Scientist: The target is a bacterial dUTP diphosphatase: MPSKAYPGDLGFDLYASVDCEIPPSEQAAVGTGITVEMPEGWGGILKDRSSMALKRIYISAGVIDQGYRGEIKALLRNESQVTYKIRRGDKIAQMVPVQVTDWTVMETSGLKDTDRDANGFGSSGK

The starting design is an 87-residue minibinder: GDDDDRRLVVRVYEDEEDGRPRLVVDIRLLAPGEDEDAPPLISLTFSRPAPLRPGDLRFMFAFLRTFLTEAQADAVVEAVRAFVAAQ

In silico complex, binder last:
Amino acid sequence: MPSKAYPGDLGFDLYASVDCEIPPSEQAAVGTGITVEMPEGWGGILKDRSSMALKRIYISAGVIDQGYRGEIKALLRNESQVTYKIRRGDKIAQMVPVQVTDWTVMETSGLKDTDRDANGFGSSGK
Amino acid sequence: GDDDDRRLVVRVYEDEEDGRPRLVVDIRLLAPGEDEDAPPLISLTFSRPAPLRPGDLRFMFAFLRTFLTEAQADAVVEAVRAFVAAQ
Repeated sequence: MPSKAYPGDLGFDLYASVDCEIPPSEQAAVGTGITVEMPEGWGGILKDRSSMALKRIYISAGVIDQGYRGEIKALLRNESQVTYKIRRGDKIAQMVPVQVTDWTVMETSGLKDTDRDANGFGSSGK
Repeated sequence: GDDDDRRLVVRVYEDEEDGRPRLVVDIRLLAPGEDEDAPPLISLTFSRPAPLRPGDLRFMFAFLRTFLTEAQADAVVEAVRAFVAAQ
């Protein structure tokens, strides 16, 4: 059965939606052409691809908050000495879905009042 | 929590954002009797300056497996393939 994803082991590749270049010492927000709305209680983390990190191309910020509905963009910083060229379709980042409450490690889902808040009439709210 | 008694409903359509077409995939897991107008459990949108690429479909499948069974994720990918082929 589908259940919680484990962070760290389940990165999913994201691909550039456009061509672009990142000059040395600069950064760019590179679009993926993808927007995701995940189930309640879920967000995401973008992480570097190791092959790009070896070339000194890093993600500067990568949290996708719950409810974010904009295009997923990888903010990539070029800390190398050469312009880094990205072509549409290149893998530029990985995305890891994370359950917000999994942080409290083994448990918190029982503490997650939303499980009980589904008692109300209407939607999950009551 | 087991999803075994829910039915998968997938809606695939195009809309537009800032003059750019985008492909929208709305995914619902509906309990028996639940209205098909319920908010999607998952929504994926692909901006389409170019046709969907095989990597987009692989991402979709792998990402959806976080929330869906293999059979369900396959069904979503197939619905998207069918929509694109009919364009």

Where do they meet?

Colleague: The binder's third strand and adjoining loop run along target residues G33 to P39, with backbone hydrogen bonds from binder S43, T45 and S47 to target E37, T35 and G33. The first helix lays F59, A62, F63, T66 and F67 over a hydrophobic patch including target F12, L14, I34, V36, M38, W42 and P97. Every structure and binding effect here is a computed judgment, with nothing measured.

Scientist: Is the binder mutant D3Y/A62V/F63Y a gain or a loss for binding?

Colleague: A large predicted loss, with no reliable placement on the target. D3 has no steady contact, but A62 rests against target F12, and F63 against F12, V36, M38 and P97. Added bulk or a buried hydroxyl may suit that patch poorly, though the mutations cannot be separated.

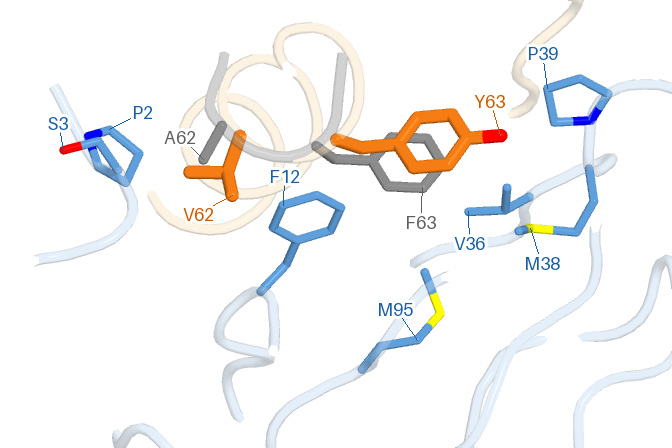
F63Y and A62V near target F12, V36 and M38, with old side chains gray, new ones orange and target residues blue. Throughout, dashed lines are the polar contacts of just the one model drawn; the text counts only contacts that most of the models share.

Scientist: Does L68Q bind more tightly than the template, our best design so far?

Colleague: No, far less tightly in the prediction, and its position becomes uncertain. L68 makes no steady target contact, so a polar glutamine may instead disturb the binder's own packing.

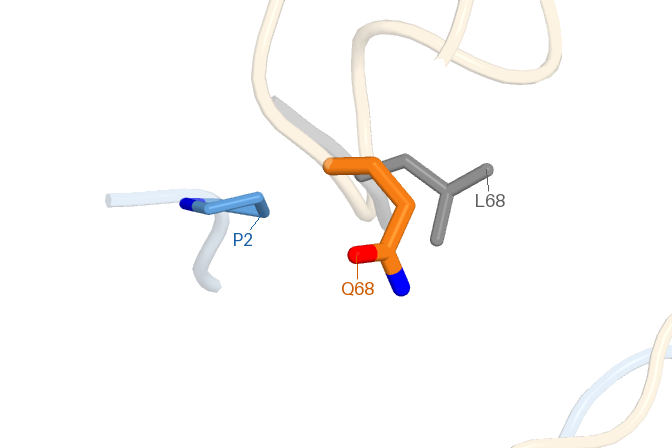
L68Q laid onto the template's pose, with target P2.

Scientist: Would F46N/F67W compromise the binder's hold?

Colleague: Yes, the modelled hold weakens. N46 still meets target I34, and W67 adds P97 to its neighbors M38, P39 and W42. But the binder shifts, and despite new hydrogen bonds from T45 to target T35, F59 leaves target L14. Either the lost ring at 46 or the larger one at 67 could be responsible.

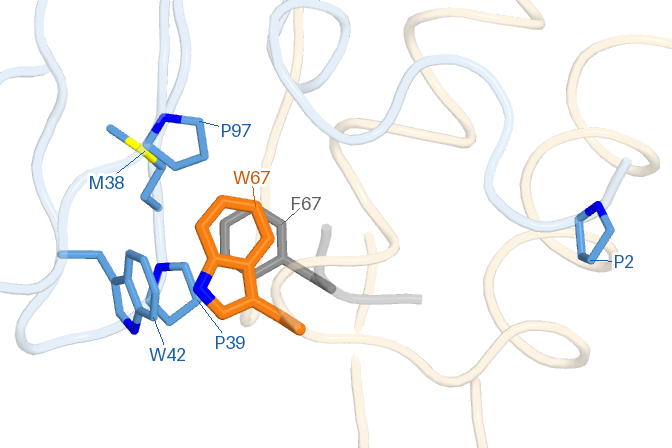
F67W beside target M38, P39, W42 and P97.

Scientist: Is L68V a gain or a loss?

Colleague: A predicted wash. Like leucine, valine has no steady target contact. Since glutamine fares so poorly, this loop position probably needs hydrophobic character more than an exact shape.

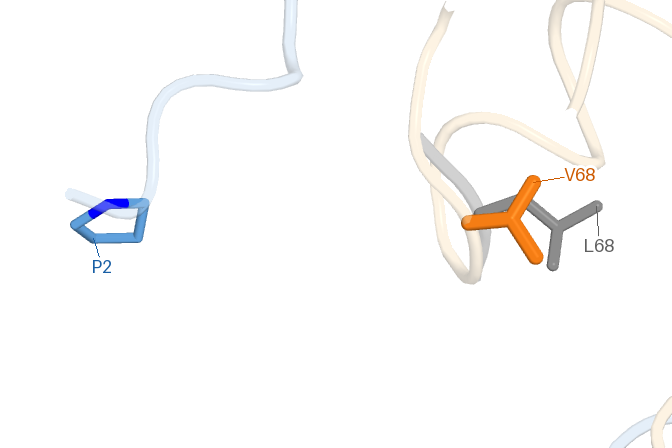
L68V, with target P2.

Scientist: Does T69S bind more tightly?

Colleague: No, about as tightly, by prediction. Neither residue steadily engages the target, and threonine's methyl group seems dispensable. The template stays.

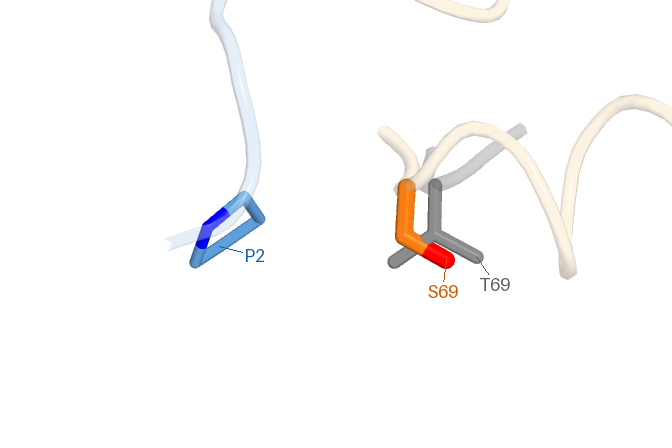
T69S, with target P2.

Scientist: Would L41F/S43Y/S47G loosen the hold?

Colleague: Yes, that is the prediction. F41 still lies against target P39, and the backbone bonds survive. However, Y43 and G47 give up the serines' packing against target E37 and G33, and F67 loses target M38. A poorer fit along the strand may explain it.

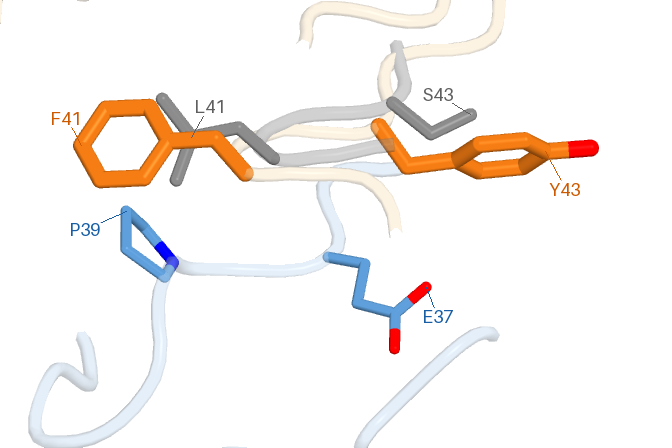
S43Y and L41F beside target E37 and P39.

Scientist: Gain or loss for P51E/G55P/L57Y?

Colleague: A predicted gain, and this becomes the template. P51 has no steady partner, whereas E51 forms a salt bridge and a backbone hydrogen bond with target R88. P55 sits against target Y15, which glycine only grazes, and position 57 remains out of contact. Charge pairing and ring packing both plausibly help, even with binder R48 now near the equally positive R88.

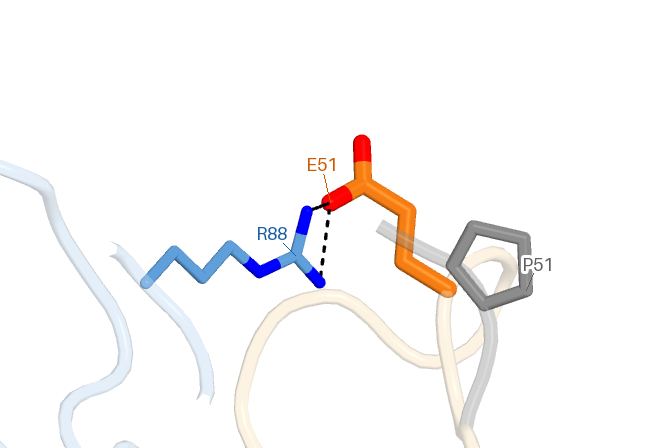
P51E beside target R88.

Scientist: Does F46M/F59Y bind more tightly than this template?

Colleague: No, it is computed to bind less tightly. M46 keeps target I34, but where F59 nestles among F12, L14, I34 and V36, Y59 only brushes G11 and D13. The binder shifts and P55 leaves target Y15. The hydroxyl may be unwelcome in that oily pocket, though M46 could contribute.

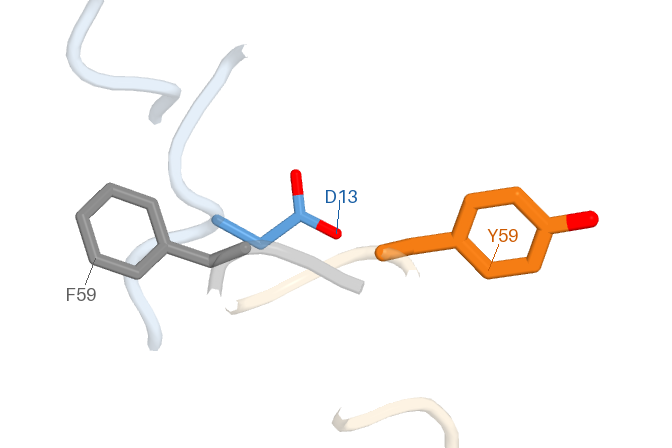
F59Y near target D13, with the old binder laid onto the new pose.

Scientist: Would F46M/P55K compromise the hold?

Colleague: Yes, according to the model. K55 still meets target Y15, but M46 scarcely reaches I34, and F59 loses V36. Flexible side chains may support the interface less well than the rings they replace.

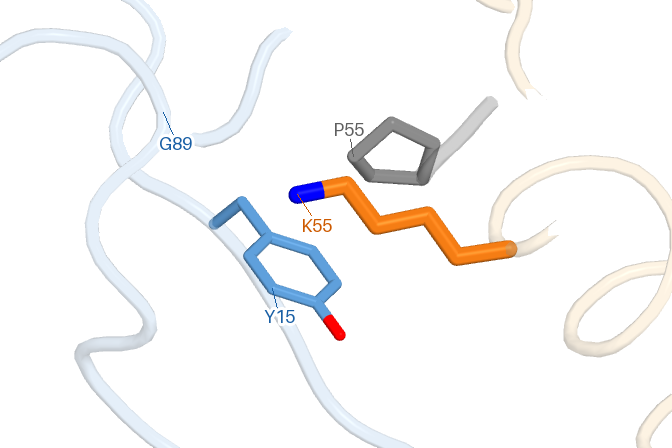
P55K near target Y15 and G89.

Scientist: Is F67N a gain or a loss?

Colleague: A predicted loss. F67 covers target M38, P39 and W42. With asparagine the binder docks differently, placing N67 against I34 and hydrogen-bonding it to the T35 backbone. That suggests the phenyl ring helps fix the original arrangement.

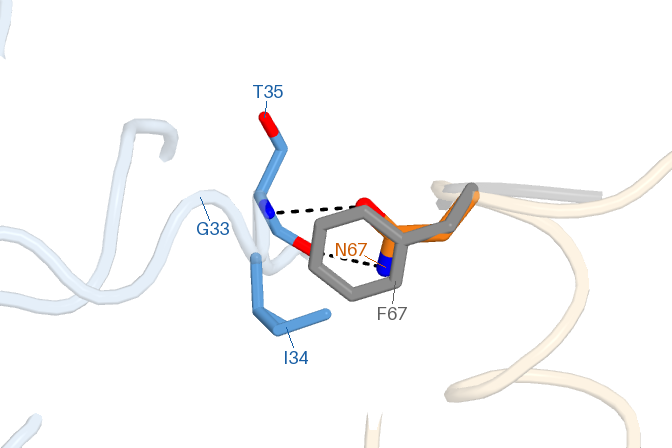
F67N near target G33, I34 and T35, with the old binder laid onto the new pose.

Scientist: Does I42Y/S43K/S47L bind more tightly?

Colleague: No, it is expected to bind far less tightly. All three positions keep their target partners, P39, E37 and G33, and L47 adds E71. K43 forms no salt bridge with E37, and F59 loses V36, but these contacts hardly explain so large a drop.

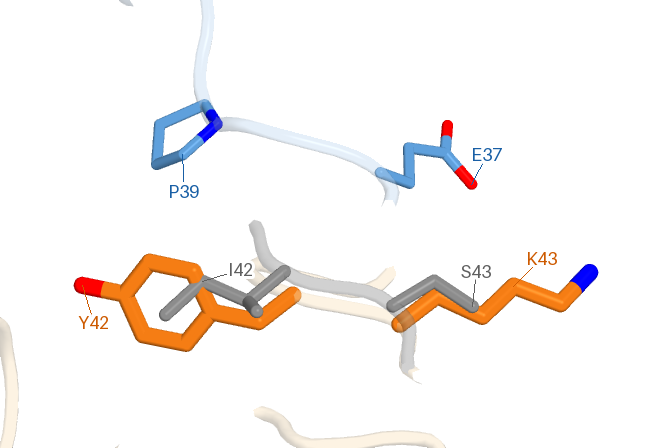
S43K and I42Y beside target E37 and P39.

Scientist: Would I42K/R65Y weaken the hold?

Colleague: Yes, severely in the prediction, leaving no dependable docking. I42 offers target P39 a nonpolar surface, while R65 only skims K4. A charge at 42 could spoil that packing, but the tyrosine may share the blame.

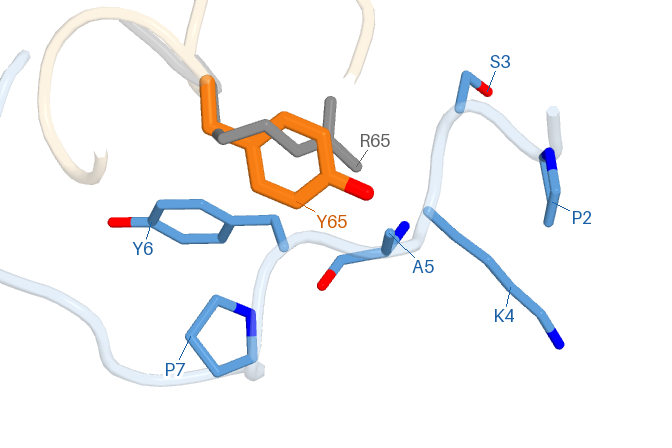
R65Y laid onto the template's pose, near target K4, Y6 and P7.

Scientist: Is R53S/M60A a gain or a loss?

Colleague: A predicted gain, and both mutations join the template. R53 puts a positive charge near target R88, and serine removes it without making a steady contact. Position 60 stays off the target, while binder R58 gains a hydrogen bond to target Y15. Less repulsion is a likely reason, although M60A is not tested separately.

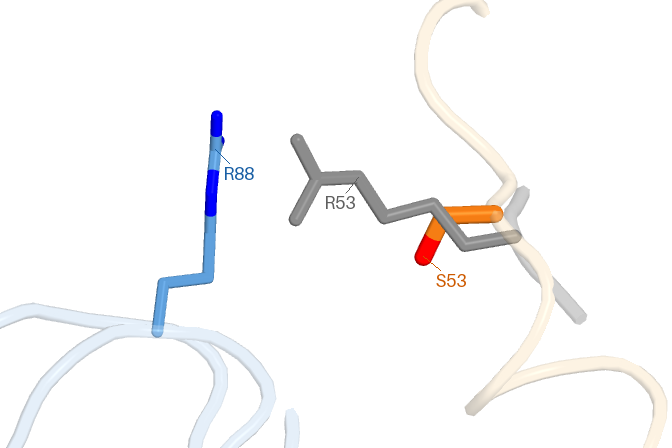
R53S near target R88.

Scientist: Does F61Y bind more tightly?

Colleague: Yes, it is predicted to, so it is carried forward. Neither ring steadily touches the target, and F59 even loses target M95, so the contacts do not explain the gain.

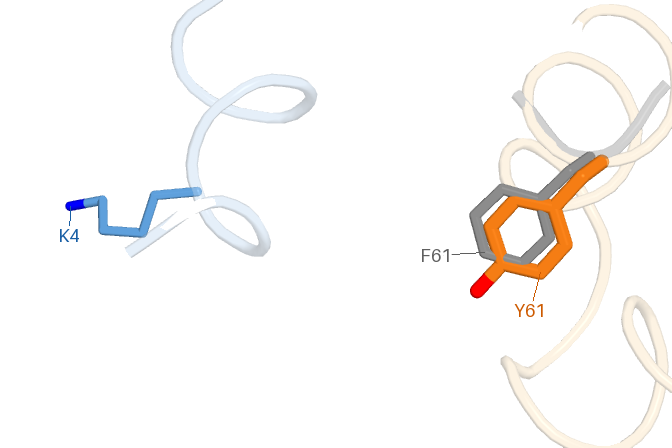
F61Y, with target K4.

Scientist: Would L41V/L44P/T66V compromise the hold?

Colleague: Yes, the modelled loss is large, and the binder has no trustworthy placement. In the template these residues meet target P39, V36, and W42 with P97, respectively. Proline is the natural suspect, since it lacks an amide hydrogen and distorts strands, but it is not isolated here.

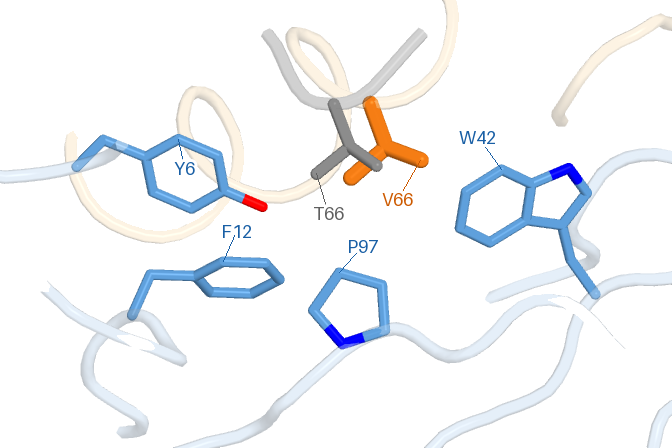
T66V laid onto the template's pose, near target F12, W42 and P97.

Scientist: Gain or loss for A62S?

Colleague: A predicted loss. Serine still touches target F12, but F59 loses target Y15. A hydroxyl probably suits F12's ring less well than alanine's methyl, and serine also favors helices less.

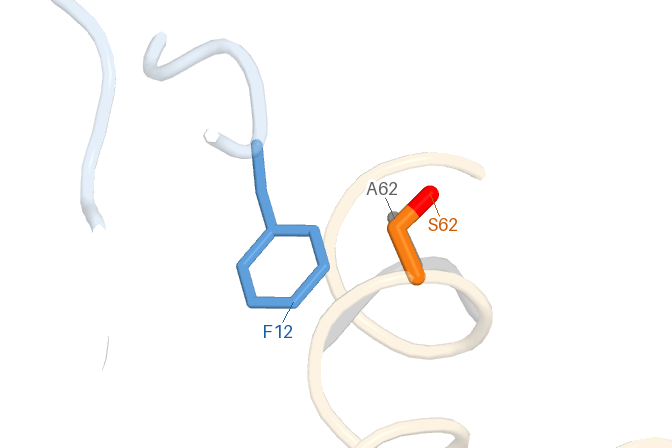
A62S beside target F12.

Scientist: Which design is best overall?

Colleague: The one carrying P51E/R53S/G55P/L57Y/M60A/F61Y, which has a confidently modelled interface and is predicted to bind far better than the start: GDDDDRRLVVRVYEDEEDGRPRLVVDIRLLAPGEDEDAPPLISLTFSRPAELSPPDYRFAYAFLRTFLTEAQADAVVEAVRAFVAAQ

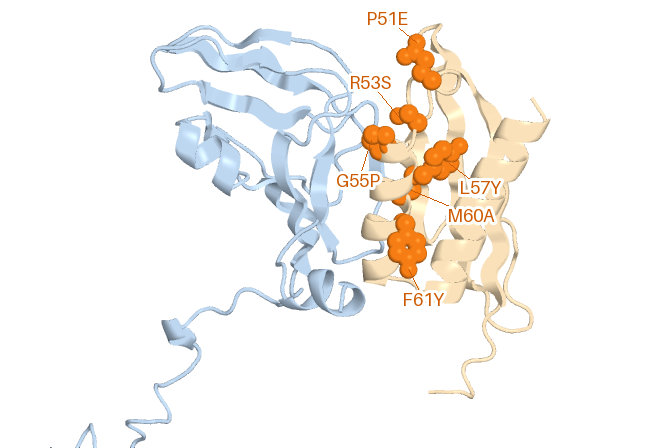
The final complex, with the target pale blue, the binder pale orange and side chains changed from the start as orange spheres.

Scientist: So what does this target want from a binder?

Colleague: The predictions favor a strand whose backbone pairs with target G33, T35 and E37, with serines at binder 43 and 47 and nonpolar side chains at 41, 42, 44 and 46 against P39, V36 and I34. On the helix, they favor phenylalanines at 59, 63 and 67 over the hydrophobic patch, alanine at 62 against target F12, and threonine at 66 against W42 and P97. At the rim, they favor glutamate at 51 and a neutral residue at 53 near target R88, plus proline at 55 against Y15. Away from the target, they prefer tyrosine at 61 and a hydrophobic residue at 68.

The predictions argue against polar replacements at 62, 67 and 68. Hydroxyls on rings 59 and 63, replacing F46, bulk at 43 and proline within the strand also look unfavorable, though that evidence comes only from combined mutations.